# Side-chain replacements in an antibody against a CHC2 zinc finger

A phenylalanine, set between a cysteine and a glycine in a loop, marked the site on this zinc finger CHC2-type domain-containing protein from Paraburkholderia. The binder was an antibody Fv, numbered here sequentially along each chain. All structures and outcomes below are computed predictions, and none was tested by experiment.

Target: MPSDIIAVVSQFVSLQQGLRAYWGRCPFHDERGMTHFSVNPATQRFYCFGCGRGGGVDDFLRYIEERGKQR

Starting antibody: VH: QVHLEESGGGLVKPGGSLRLSCVASGFTFNDYMMSWIRQAPGKGLEWLSYIARGNLLDSNADSMKGRFTISRDNARSSLYLQVHSLRVEDTAVYYCARNHKVGGRNTNAFDHWGQGTLVTVSS VL: QSALTQPPSASGTPGQRVTISCSGSSSNIGRTYVHWYQQLPGTAPKLLIYSNNNRPSGVPDRFSGSRSGTSASLAISGLRSEDEADYYCAALDTDLDGFVFGTGTKVTVL

Here is the predicted structure of the unmutated complex.
Amino acid sequence: MPSDIIAVVSQFVSLQQGLRAYWGRCPFHDERGMTHFSVNPATQRFYCFGCGRGGGVDDFLRYIEERGKQR
Amino acid sequence: QVHLEESGGGLVKPGGSLRLSCVASGFTFNDYMMSWIRQAPGKGLEWLSYIARGNLLDSNADSMKGRFTISRDNARSSLYLQVHSLRVEDTAVYYCARNHKVGGRNTNAFDHWGQGTLVTVSS
Amino acid sequence: QSALTQPPSASGTPGQRVTISCSGSSSNIGRTYVHWYQQLPGTAPKLLIYSNNNRPSGVPDRFSGSRSGTSASLAISGLRSEDEADYYCAALDTDLDGFVFGTGTKVTVL
């Protein structure tokens, strides 16, 4: 089954519904608790208005994996 | 110097269409989120639309549903707003604006604005 | 009805302190940054304060911003005749999925 971006992202980010998008705190950087992370279910894309990271489900999972690694 | 220059305004009849342009210089256009904002004569500022770098996300204000389309051409350092089904209440100065960045992060303020292009919708 | 409400006007004499309020909600000021713009007559807006309380280069330190709960305030200390302008607050709004501007405040120097 194709992964729904809301279902995937909600495992990592507490999301609240807006007009056409969902909003939460970015999981890839800390911005003092500001709600700058958006997920659009119609386009199946996310975008952080803080750090500028965006993409689809696969990009989201890649960024999550990158943050979890120790180097 | 950062510079933004709007063009494409003018007199148009109700129901008409216009394509507004904004040419950017003095910064790496591709790296910045951009917006269109308008101001009717004697009125306040109204955000219309934004577009993320790389065309990752765009959105229109709810009042503009389907009438305005934002786009960008990174090779030409240009931002566009296609406006359709124009009404008299769309008469305004239209500004393009750059999203402010500090330390590689968007602040979501608009730190540079053009001088605007006037759109007059009249019979 | 704007999501960000400001008083329509404020006034003072040279040297006085003037404050401008911006009333928002949990969908904007309560969870995103507030910014302020100055618009001198006949000109485009200019960024005055970003991210609640930061001044961009070239903005005098007599301009200051603050945020508390779902409201914000711009203060102009040492008021000067060149401060006569319209002032707008702004924020990202997560209910509207976009940016919103305040209703605007005209500052008059008496």

At the start, heavy Met33, Tyr50 and Asn108 and light Leu92 and Phe99 surrounded the target's Phe49. Heavy CDR-H2 covered target Tyr47, while the light chain reached target Leu19 to Trp23 and Met34 to His36.

1. The first variant was heavy N106R, in CDR-H3. Asn106 lay against target Gly50 and hydrogen-bonded to the backbone of Phe49 and Gly50. The variant was predicted to roughly match the starting design, which was retained. Arginine reached target Gly52, but heavy residues 106 and 108 lost their bonds to Phe49, so gains and losses may have cancelled.

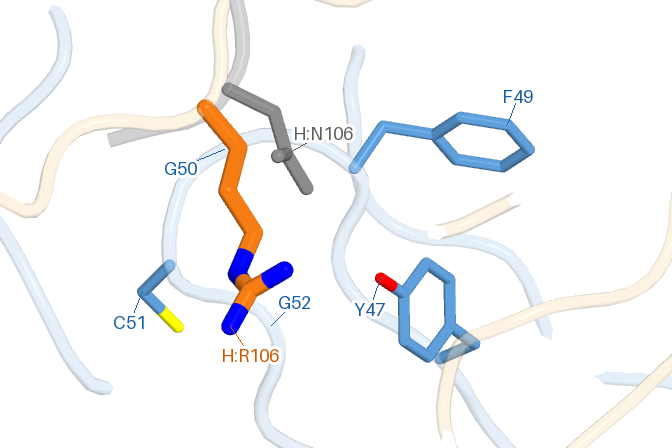
Heavy N106R near target Phe49, Gly50 and Gly52, with the old side chain gray, the new one orange and target residues blue. Throughout, dashed lines are the polar contacts of just the one model drawn; only those that persist from model to model count as bonds in the text.

2. Heavy N106D + light L92P altered the same asparagine and a CDR-L3 leucine that touched target Trp23 and Phe49. Together they appeared to strongly disfavor predicted binding. The antibody shifted, aspartate exchanged the bonds to the target backbone for one to Tyr47, and proline touched only Phe49. Proline may have strained its loop, but neither replacement was tried alone.

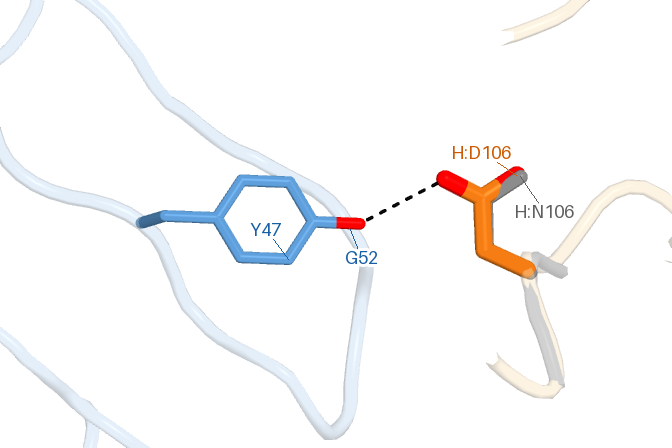
Heavy N106D near target Tyr47 and Gly52, with the old binder laid onto the new pose.

3. Heavy L56W enlarged a CDR-H2 residue that rested on target Tyr47 and Gly54. When it was introduced, predicted binding held steady. Tryptophan kept only the Gly54 contact, suggesting that this position tolerated bulk without profiting from it.

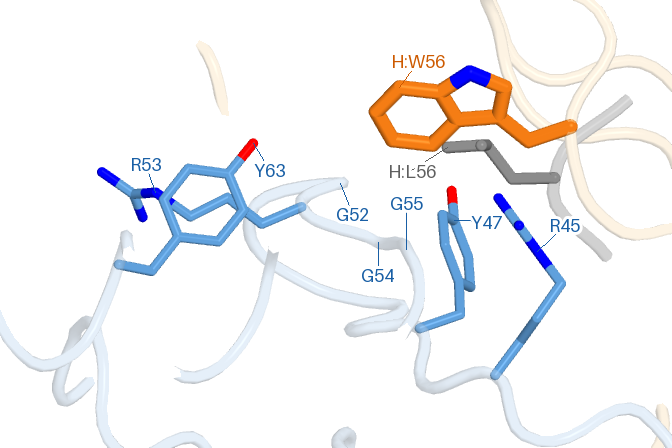
Heavy L56W beside target Tyr47 and Gly54.

4. Light R31Q replaced a CDR-L1 arginine that hydrogen-bonded to target Gln16 and met Thr35 through packing and a backbone bond. The variant was predicted to stand level with the best design so far. Glutamine merely grazed target Met34, so the arginine's contacts apparently contributed little.

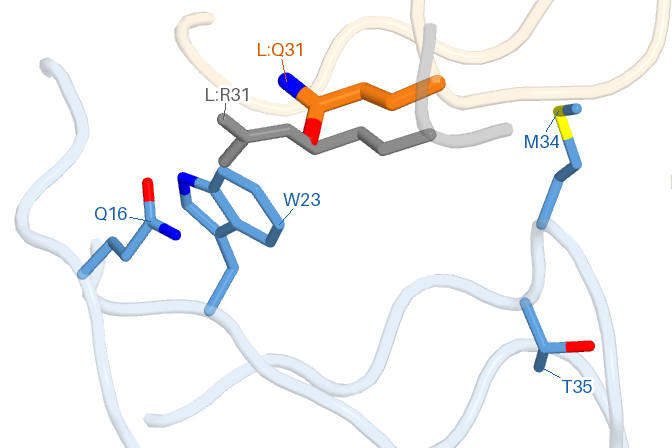
Light R31Q near target Gln16, Met34 and Thr35.

5. Light T94D put a charge in CDR-L3, where threonine touched target Trp23 and Thr35 and bonded to Trp23 through its own backbone. Taken on its own, it appeared to disfavor binding in the model. Aspartate hydrogen-bonded to target His36 instead, and the antibody shifted. A carboxylate was probably a poor substitute for a small neutral group beside the indole ring.

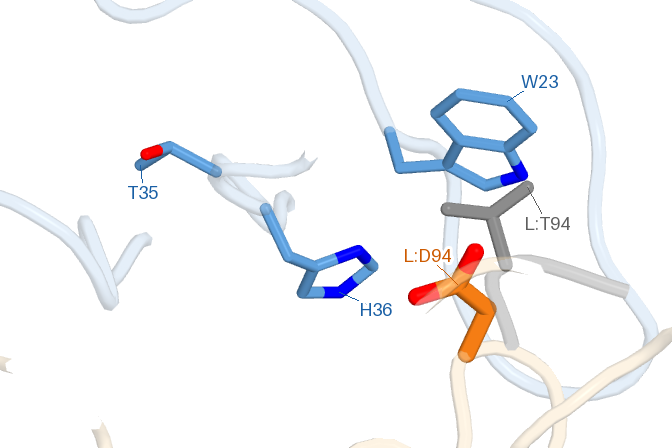
Light T94D among target Trp23, Thr35 and His36.

6. Light R31G removed the side chain that reached target Gln16 and Thr35. Predicted binding stayed about the same. Glycine preserved the backbone bond to Thr35, again suggesting that the arginine side chain was dispensable.

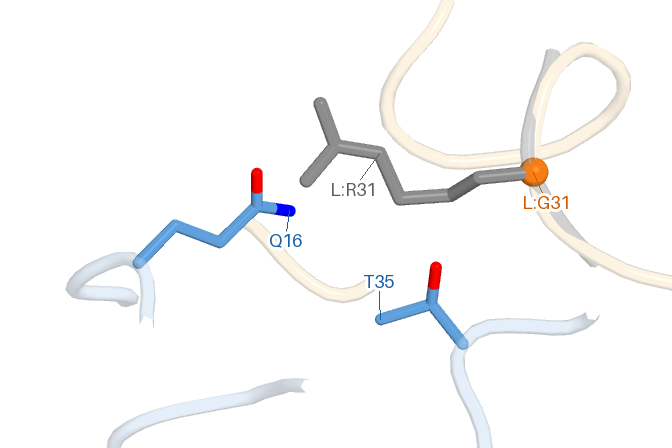
Light R31G with target Gln16 and Thr35.

7. Light L92K placed a lysine where leucine touched target Trp23 and Phe49. The variant was predicted to fall far short of the best design so far. Lysine kept Phe49, lost Trp23 and bonded to the target backbone at Thr35. That bond probably could not repay the cost of drawing a charge out of water into aromatic surroundings.

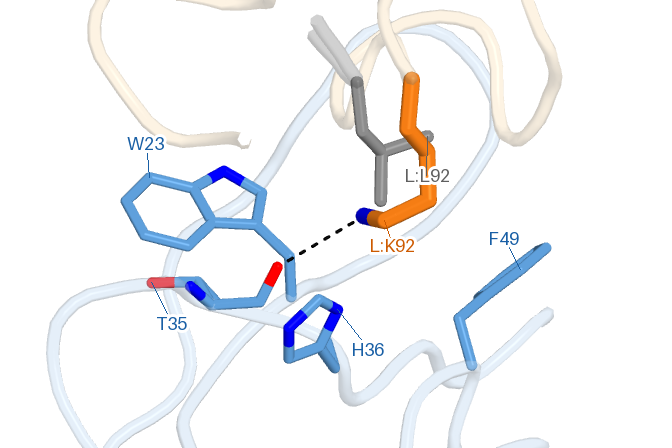
Light L92K among target Trp23, Thr35 and Phe49.

8. Heavy R105K exchanged basic residues in CDR-H3, where arginine lay against target His29 and Cys51. By itself, the replacement appeared neutral for predicted binding. Lysine retained only His29, so the Cys51 contact seemed to matter little.

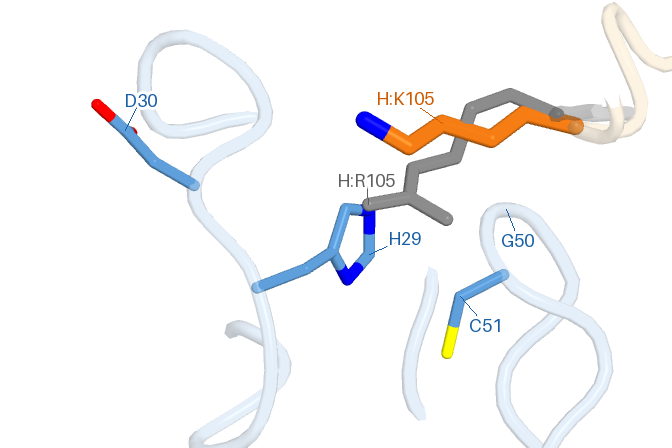
Heavy R105K near target His29 and Cys51.

9. Heavy N108R lengthened a CDR-H3 residue that touched target Phe49 and hydrogen-bonded to its backbone. With it in place, predicted binding declined. Arginine gave up that bond, formed a salt bridge with target Glu31 and contacted His36, which light Thr32 and Tyr33 no longer touched. The long side chain may have crowded out its neighbors.

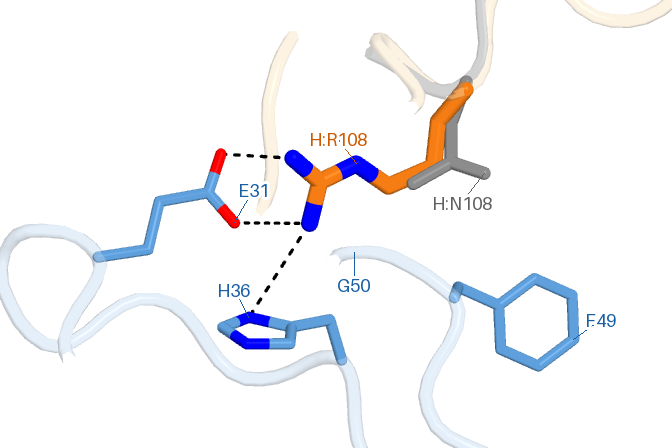
Heavy N108R among target Glu31, His36 and Phe49.

10. Heavy L57A shortened a CDR-H2 leucine that rested on target Tyr47. The variant was predicted to outperform the starting design and became the best design so far. Alanine still touched Tyr47, and heavy Arg53 gained a hydrogen bond to the backbone of target Gly52. A smaller side chain plausibly let the loop settle against the target.

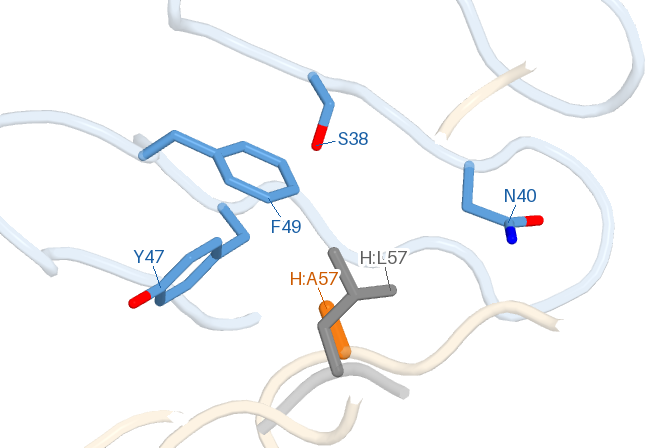
Heavy L57A beside target Tyr47.

11. Heavy N106S was made on the Ala57 design, in which Asn106 hydrogen-bonded to target Tyr47 and, backbone to backbone, to Gly50. Serine appeared to leave predicted binding about unchanged. Only the Gly50 bond remained, implying that the bond to Tyr47 was worth little.

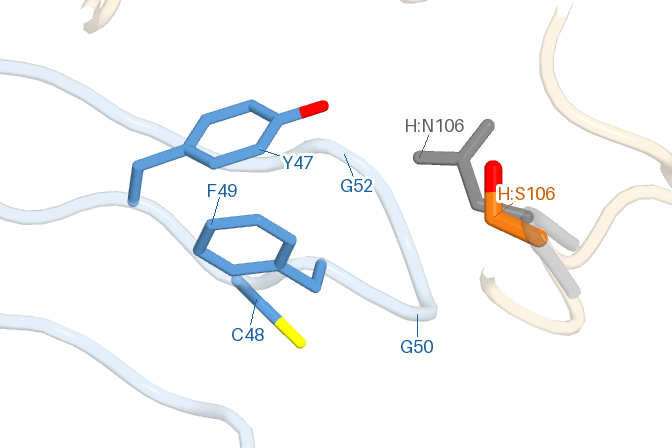
Heavy N106S near target Tyr47 and Gly50.

12. Light R31F put an aromatic ring in place of the arginine contacting target Gln16 and Thr35. When it was introduced, predicted binding weakened. Phenylalanine settled against target Trp23 and Thr35, while light Leu92 lost its contact with Trp23 and light Thr94 lost its bond to it. Because glutamine and glycine had been tolerated, interference by the rigid ring was the likelier cause.

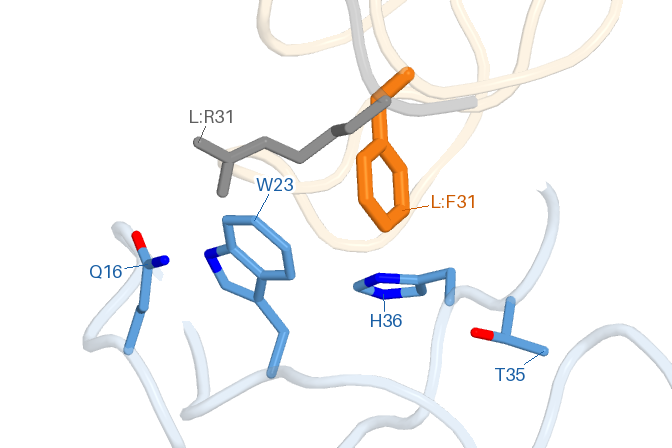
Light R31F near target Gln16, Trp23 and Thr35.

13. Light T94L substituted a larger, nonpolar residue for the threonine at target Trp23 and Thr35. The variant was predicted to underperform the best design so far. Leucine touched both residues but, like aspartate, lost the backbone bond to Trp23, and light Leu92 also left that ring. The space seemed to suit threonine's compact shape.

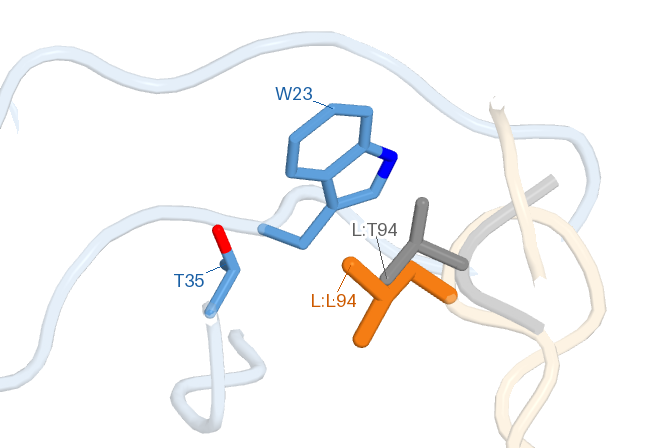
Light T94L beside target Trp23 and Thr35.

14. Heavy Y50T + R53I changed two CDR-H2 residues: the tyrosine against target Phe49 and the arginine bonded to the backbone of Gly52. The pair appeared to disfavor predicted binding sharply. The antibody moved, threonine only brushed target Tyr47, and heavy Met33 also left Phe49, although isoleucine held on to Gly52. Uncovering Phe49 was a plausible cause, but the replacements were not separated.

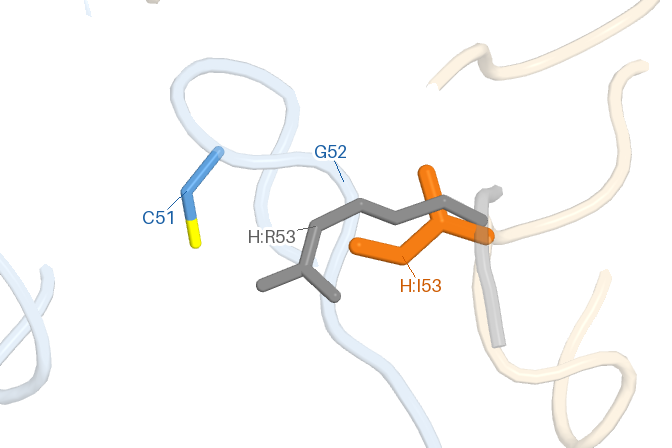
Heavy R53I near target Cys51 and Gly52, with the old binder laid onto the new pose.

15. Heavy N106R was tried again, now alongside Ala57, replacing the asparagine bonded to target Tyr47 and Gly50. This time predicted binding improved, and the replacement was carried forward. Arginine kept the Gly50 backbone bond and lay along Gly50 and Gly52, whose lack of side chains probably gave it room. Its contacts matched those in variant 1, so they alone did not explain the different outcome.

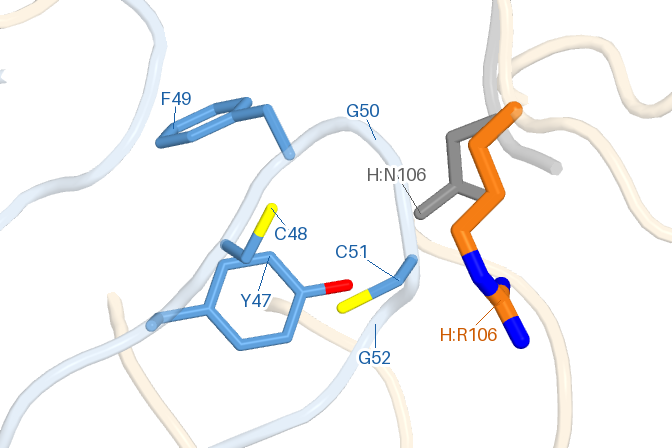
Heavy N106R near target Tyr47, Gly50 and Gly52.

16. Heavy G103K + light L92H replaced a CDR-H3 glycine with no stable target contact and the leucine now touching target Trp23, His36 and Phe49. The variant was predicted to surpass the best design so far, and both replacements were kept. Lysine made no stable contact either, histidine touched only Phe49, and light Arg31 moved onto Trp23 and His36. A compact, largely uncharged ring may have suited Phe49, but the gain could not be assigned to either replacement.

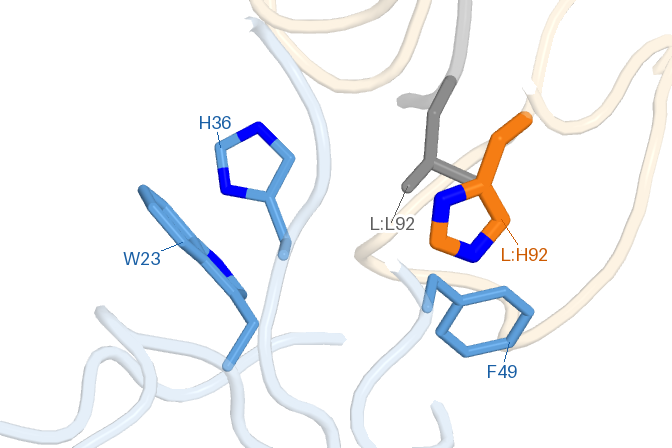
Light L92H among target Trp23, His36 and Phe49.

17. Light Y33F + L96V altered CDR-L1 and CDR-L3. Tyr33 covered target Gly33, Met34 and Thr35 and hydrogen-bonded to the Met34 backbone; Leu96 touched target Leu19 and bonded through its backbone to Arg20. In combination, the replacements appeared to weaken predicted binding greatly. Phenylalanine retained only packing with Met34, and valine lost Leu19. The missing hydroxyl, the shorter side chain or both may have been responsible.

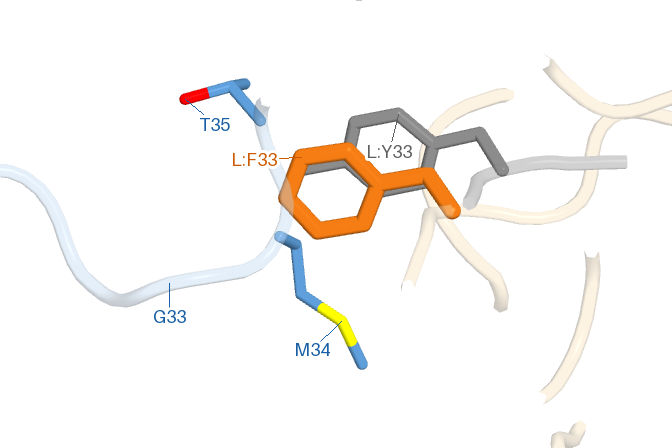
Light Y33F beside target Gly33, Met34 and Thr35.

18. Light Y33E replaced the same tyrosine, which spanned target Gly33 to Thr35, with an acid. When it was introduced, predicted binding fell. Glutamate touched target Met34 and hydrogen-bonded to His36 but, like phenylalanine, lost Gly33, Thr35 and the bond to the Met34 backbone. This loop apparently favored a ring and a hydroxyl together.

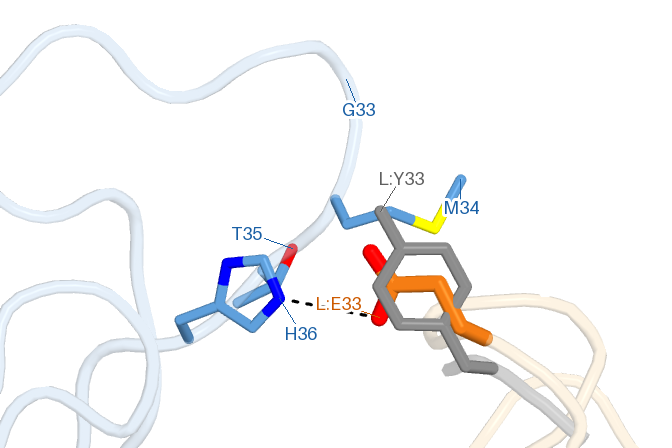
Light Y33E near target Gly33, Met34, Thr35 and His36.

The best design overall was variant 16, carrying heavy L57A + G103K + N106R and light L92H. It was predicted to bind far better than the starting antibody, and its interface was modelled with confidence.

Final antibody: VH: QVHLEESGGGLVKPGGSLRLSCVASGFTFNDYMMSWIRQAPGKGLEWLSYIARGNLADSNADSMKGRFTISRDNARSSLYLQVHSLRVEDTAVYYCARNHKVKGRRTNAFDHWGQGTLVTVSS VL: QSALTQPPSASGTPGQRVTISCSGSSSNIGRTYVHWYQQLPGTAPKLLIYSNNNRPSGVPDRFSGSRSGTSASLAISGLRSEDEADYYCAAHDTDLDGFVFGTGTKVTVL

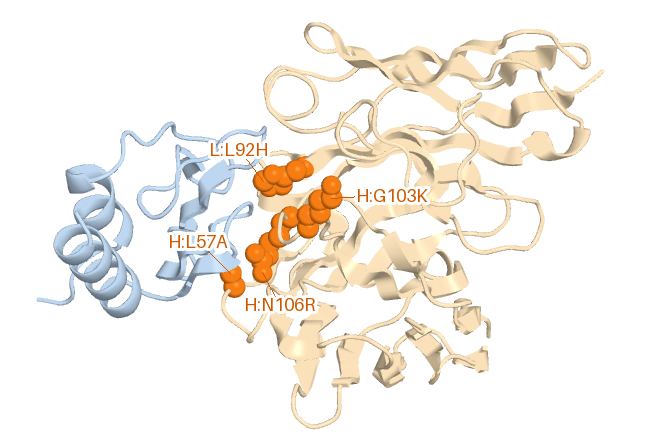
The final complex, with the target pale blue, the binder pale orange and side chains that differ from the start as orange spheres.

The predictions favored enclosing target Phe49 with uncharged side chains: heavy Met33, Tyr50 and Asn108, light Phe99, and leucine or histidine at light 92. Beside target Tyr47 they favored a small residue at heavy 57 and, with that in place, arginine at heavy 106 along target Gly50 and Gly52. In the light chain, they favored threonine at 94 against target Trp23 and tyrosine at 33 over the Met34 loop. Light residues 95 to 97 held target Gly18 to Ala21, and heavy Asp62 paired with target Arg20, although none of these was varied alone.

The predictions disfavored lysine at light 92, arginine at heavy 108, phenylalanine at light 31, glutamate at light 33, and aspartate or leucine at light 94. Paired replacements that included proline at light 92, threonine at heavy 50 or phenylalanine at light 33 also warranted caution. A new hydrogen bond or salt bridge was often not enough when the surrounding contacts were disturbed.